The target is a DUF6283 family protein from Mycobacteriales.

Target sequence: MTIRKPAQRPCQSCPYRRDVSSGIWAAEEYAKLRAYDRETAAQPVGLFQCHQADAASPGRRICAGWAGCHGYELLALRLAVVDGRIDAETFQAAANYRSPVPLFHSGADAADHGQAGIDNPSPSA

Starting antibody Fv, with heavy and light chains each numbered sequentially: VH: QVQLVQSGAEVKETGESLNISCKVSGNSSGDGTNSWVRQMPGNGLEWMGRISDDGSYINYRPSFQGHVTISADKSTSTAYLQWRSLKASDTAMYYCARRESYSSDYYYSHVIFDIWGQGTMVTVSS VL: EIVMTQSPLTLPVTPGAPASISCRSSQSYEDSFAGLFVDWYLQKPGQSPQLLIYLVSFRFSGVPDRFSGSGSGTDFTLKISRVEAEDVGVYYCMQKFGIGDFGQGTRLEIK

All structures and binding effects described here are computed rather than measured.

## Step 1: CDR-H3 and CDR-L3

The heavy Y108W + heavy S109Y + light F97S variant is likely to bind the target less avidly than the starting template. Two CDR-H3 side chains grow, while CDR-L3 trades an aromatic ring for a small hydroxyl. Neither antibody has a reliable modelled placement, so no contacts explain the difference. The template stays.

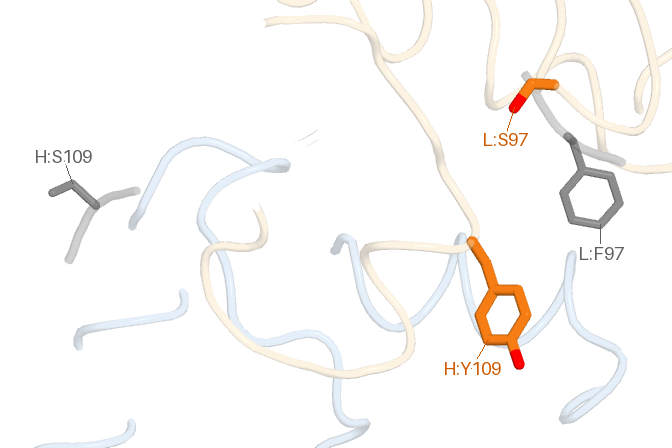
Light F97S and heavy S109Y, with the old binder laid onto the new pose; old side chains are gray, new ones orange and target residues blue, though none is near enough to appear here. Dashes in these pictures mark polar contacts in a single prediction; the discussion ignores those that don't recur across predictions.

## Step 2: Light position 36

Introduce light L36I and what you get is a predicted decline in binding. This CDR-L1 mutation keeps size and hydrophobicity but moves the branch point nearer the backbone. The binding mode is uncertain before and after, leaving the cause open, and the mutation is set aside.

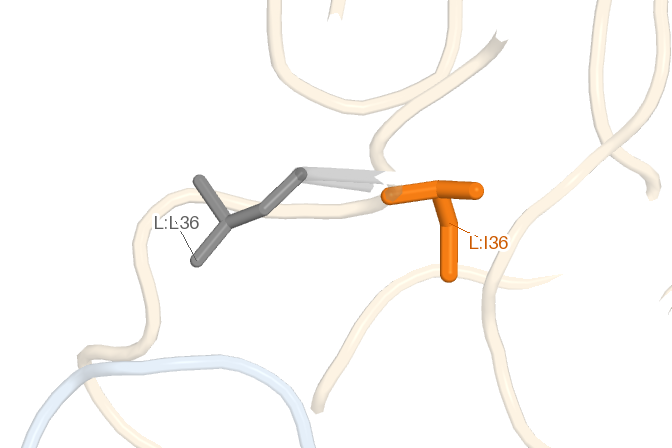
Light L36I, with the old binder laid onto the new pose and no target residue within drawing range.

## Step 3: CDR-H2 and CDR-H3

Grafting heavy R50N + heavy R99H + heavy Y107H onto the template loosens its predicted grip. Two positively charged arginines and a tyrosine give way to shorter polar residues. Again there are no dependable contacts to compare, and none of the three is kept.

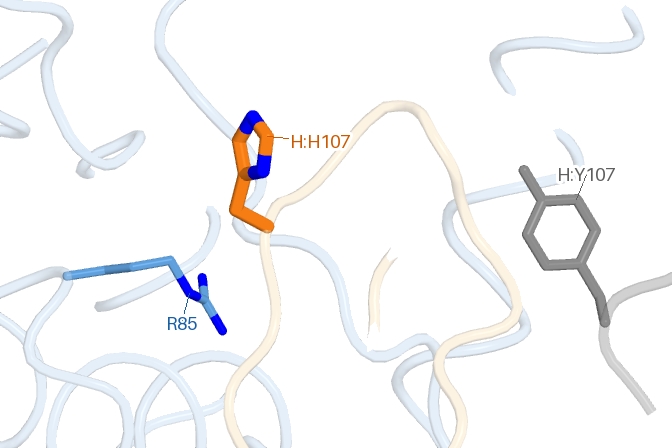
Heavy Y107H near target R85, with the old binder laid onto the new pose.

## Step 4: Light position 96

The light K96L variant is likely to bind far more avidly than the template. The antibody now adopts a defined pose, in which L96 of CDR-L3 just grazes V81 and V82 on a target helix.

So light a contact hardly accounts for the gain. Lysine is costly to shield from water without a polar partner, so removing its charge may let the surrounding loops close over the two valines. This variant becomes the template.

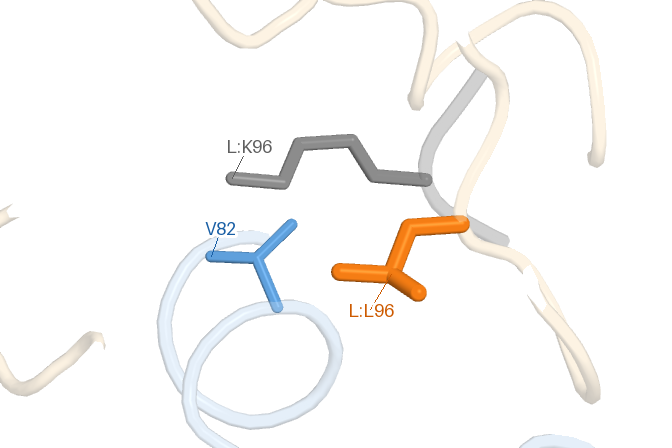
Light K96L beside target V82.

## Step 5: CDR-H3 and CDR-L1

Introduce heavy R99N + heavy H110L + light L36I and the prediction is a steep decline in binding. In the template, heavy R99 lies against target V82, heavy H110 against target V45, L75 and L79, and light L36 against target R78. The variant has no settled pose. Asparagine lacks the long stem with which arginine can cover a valine, but with three contacts altered together, the blame cannot be assigned. All three mutations are dropped.

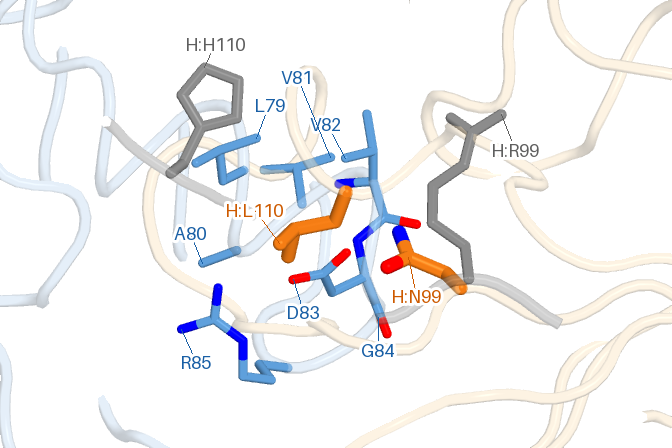
Heavy H110L and R99N near target residues L79 through R85, with the variant laid onto the template's pose.

## Step 6: The three heavy-chain CDRs

Grafting heavy D31Y + heavy Y57F + heavy R99N onto the template greatly loosens its modelled grip. Beforehand, heavy D31 meets target R85, heavy Y57 rests on target G84 and D87, and heavy R99 covers target V82. Afterwards the placement is uncertain. Removing an acid beside an arginine, a hydroxyl beside an aspartate or the cover over a valine could each be costly. The template is retained.

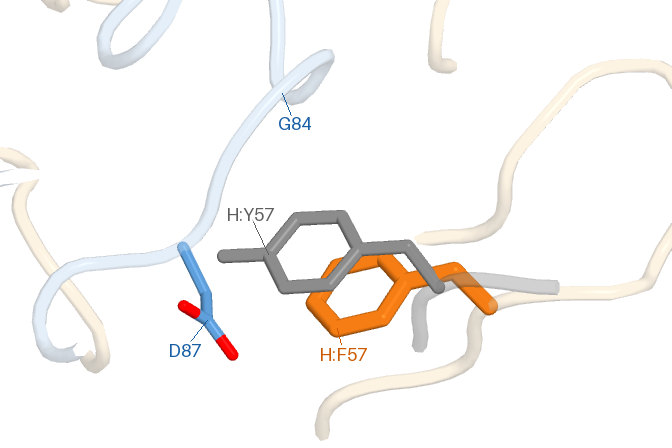
Heavy Y57F near target G84 and D87, with the variant laid onto the template's pose.

## Step 7: Light position 33

The light F33Y variant is likely to bind much less avidly than the template. F33 in CDR-L1 nestles against target Y72 and the helical face formed by F91, Q92, A95 and N96. With tyrosine, the model finds no convincing pose. The only addition is a hydroxyl, which suggests that the ring tip lacks either room or a hydrogen-bond partner. Phenylalanine stays.

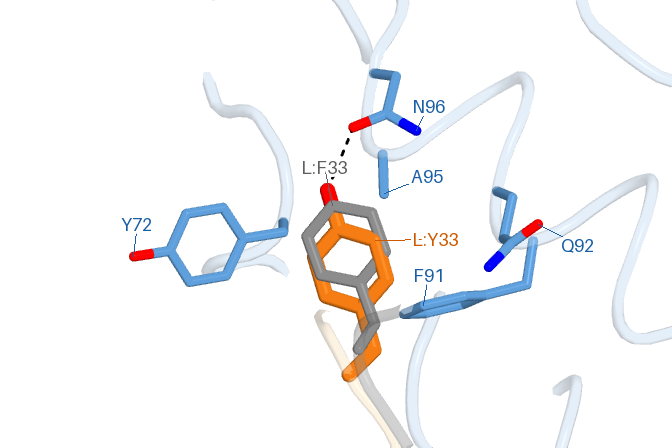
Light F33Y among target Y72, F91, Q92, A95 and N96.

## Step 8: Light position 36

Introduce light L36I into the K96L template and the computed result is a sharp fall in binding. Leucine leans on target R78, whose stem offers a nonpolar surface, whereas the isoleucine variant has no dependable placement. Branching next to the backbone may shift CDR-L1 in a way this template accommodates poorly. The mutation is not adopted here.

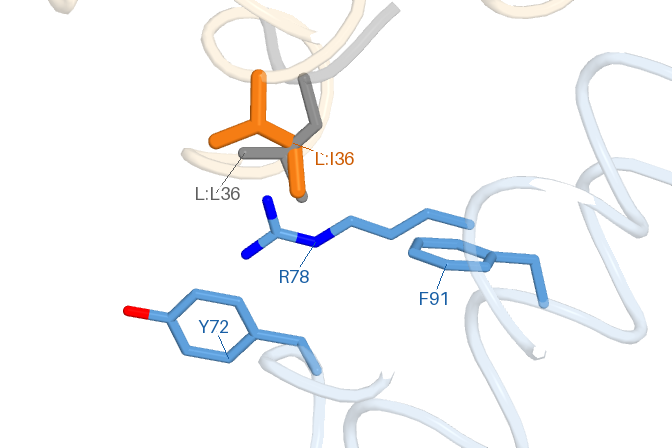
Light L36I with target Y72, R78 and F91.

## Step 9: CDR-H3 and CDR-L1

Grafting heavy Y102R + heavy Y107W + light F37W onto the template is predicted to weaken its grip severely. Heavy Y102 only brushes target V45, and heavy Y107 rests on target A35. Light F37 is more enclosed, contacting target R78, V81, V82 and F91. The variant loses the defined pose. Crowding by tryptophan at light 37 is a plausible cause, although the new charge and extra bulk in CDR-H3 could also contribute. The template stands.

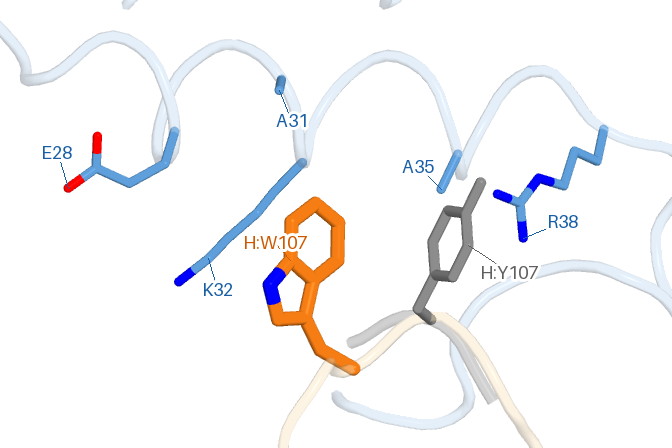
Heavy Y107W near target E28, A31, K32, A35 and R38.

## Step 10: Heavy position 110

The heavy H110L variant is likely to bind far less avidly than the template. H110 in CDR-H3 sits against target V45, L75 and L79, a nonpolar patch that would seem to suit leucine, yet the variant cannot be placed reliably. The flat shape or polar nitrogens of histidine may matter more than added hydrophobicity. This mutation could by itself account for the loss in step 5, and histidine is kept.

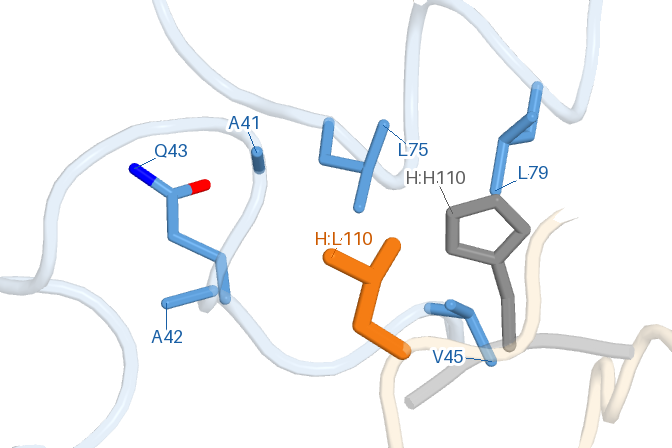
Heavy H110L with target A41, V45, L75 and L79 among its neighbours.

## Step 11: CDR-H2, CDR-L1 and CDR-L3

Introduce heavy D54Y + light L36E + light F97L and what you get is a large predicted decline in binding. In the template, heavy D54 hydrogen-bonds to the backbone of target M1, light L36 touches target R78, and light F97 spreads across target V81, A88, F91 and Q92. No clear pose survives. Glutamate might in principle pair with R78, but any such benefit fails to rescue a variant that also gives up a carboxylate and a well-packed ring. None of these mutations goes forward.

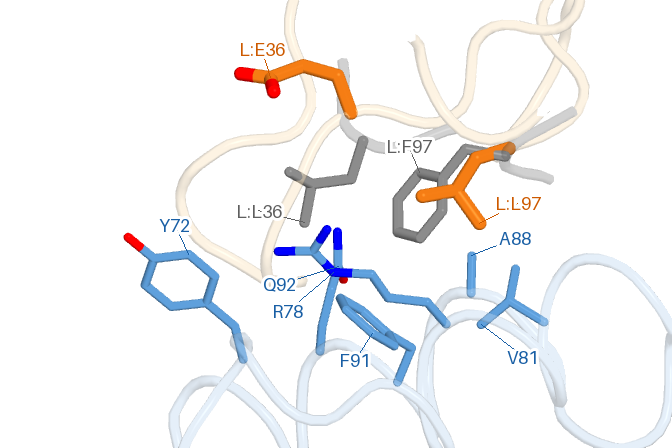
Light F97L and L36E near target R78, V81, A88 and F91, with the variant laid onto the template's pose.

## Step 12: Light position 58

Grafting light F58Y onto the template markedly loosens its expected grip. F58 in CDR-L2 lies on target A41, and the tyrosine variant has no well-defined binding mode. An alanine methyl group offers a hydroxyl nothing to bond with, though this small contact does not fully explain so large a loss. The template is unchanged.

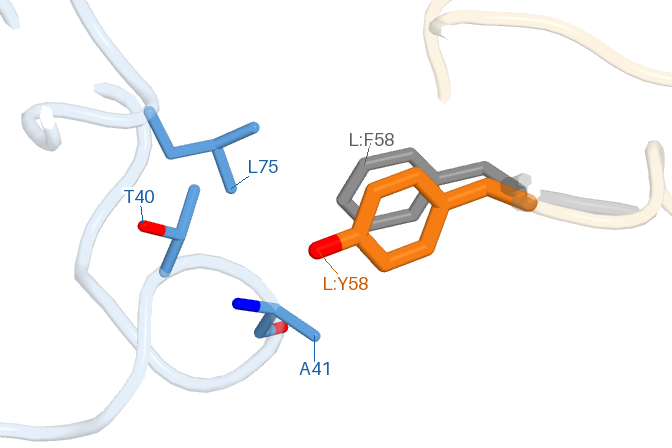
Light F58Y near target T40, A41 and L75, with the variant laid onto the template's pose.

## Step 13: Light position 96

The light L96F variant is likely to bind much less avidly than the template. Leucine makes only glancing contact with target V81 and V82, but a larger ring, far from extending that contact, leaves the pose unresolved. Taken with step 4, this suggests a site that accepts neither a positive charge nor aromatic bulk. Leucine remains.

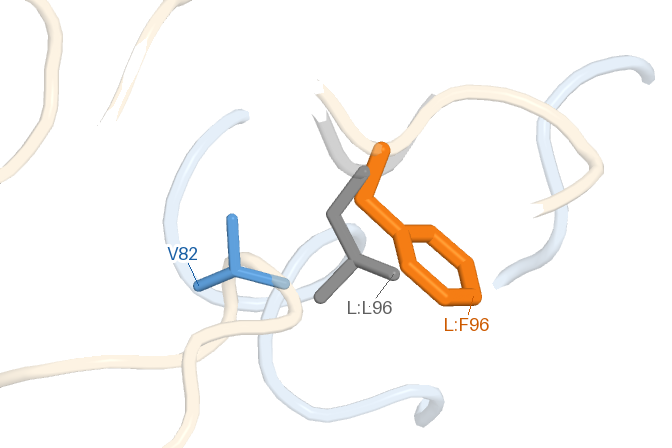
Light L96F beside target V82, with the variant laid onto the template's pose.

## Step 14: CDR-H3 and CDR-L1

Introduce heavy I112L + heavy F113Y + light L36I and what you get is a large improvement in predicted binding. Heavy I112 has no persistent target contact, whereas L112 reaches target V82 and D83. Heavy 113 makes no steady contact with either ring, and light I36 meets target R78 as leucine did.

Nearby contacts rearrange. Heavy H110 gains a hydrogen bond to target D83, and heavy S101 now packs against that aspartate, binding it through the serine side chain instead of the backbone. Heavy D54 loses its bond to target M1, and heavy Y57 leaves target G84.

A better fit of CDR-H3 around V82 and D83 is a reasonable inference, but no single mutation can be credited. L36I, unfavorable alone, is at least tolerated in this company. All three are carried forward.

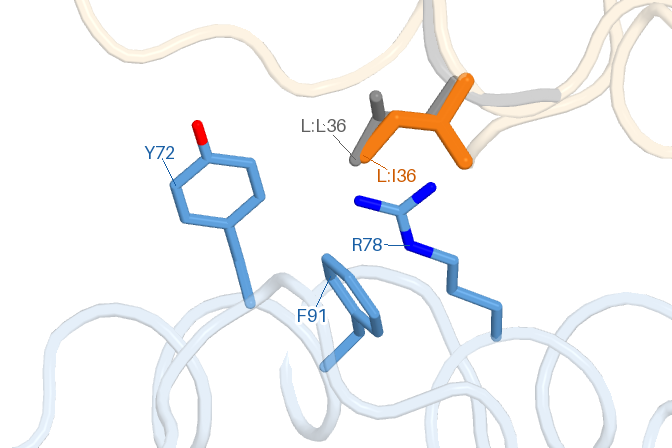
Light L36I alongside target Y72, R78 and F91.

## The resulting design

The best design combines heavy I112L + heavy F113Y + light L36I + light K96L. It has a confidently modelled interface and is predicted to bind far better than the starting antibody.

Final sequence: VH: QVQLVQSGAEVKETGESLNISCKVSGNSSGDGTNSWVRQMPGNGLEWMGRISDDGSYINYRPSFQGHVTISADKSTSTAYLQWRSLKASDTAMYYCARRESYSSDYYYSHVLYDIWGQGTMVTVSS VL: EIVMTQSPLTLPVTPGAPASISCRSSQSYEDSFAGIFVDWYLQKPGQSPQLLIYLVSFRFSGVPDRFSGSGSGTDFTLKISRVEAEDVGVYYCMQLFGIGDFGQGTRLEIK

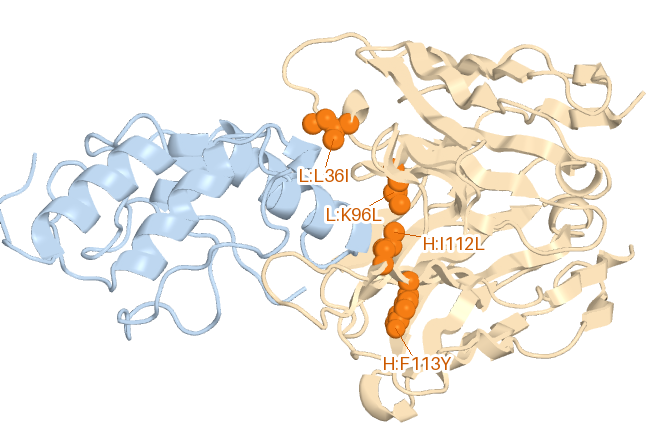
The whole final complex, with the target pale blue, the binder pale orange and side chains that differ from the start as orange spheres.

The predictions favor a binder that covers the target helix from R78 to D83 with closely fitted, largely nonpolar groups. Target V82 is central, surrounded by light F37, Y54 and L55 and heavy R99 and L112, with R99 also hydrogen-bonding to its backbone. Target D83 takes polar partners, heavy S101 and H110, and the histidine also covers target V45 and L79. At the edges, heavy Y107 packs against target K32 and P44 and pairs backbone to backbone with V45, while heavy Y57 meets target M1 and D87.

Phenylalanines suit the neighbouring surfaces: light F33, F37 and F97 gather around target F91, and light F58 covers target A41 and L75. The evidence is firmest at light 33 and 58, since 37 and 97 change only alongside other positions. Light 96 favors a medium-sized aliphatic residue, and the choice between leucine and isoleucine at light 36 appears to depend on context.

The predictions argue against lysine or phenylalanine at light 96, an added hydroxyl at light 33 or 58, and leucine in place of histidine at heavy 110.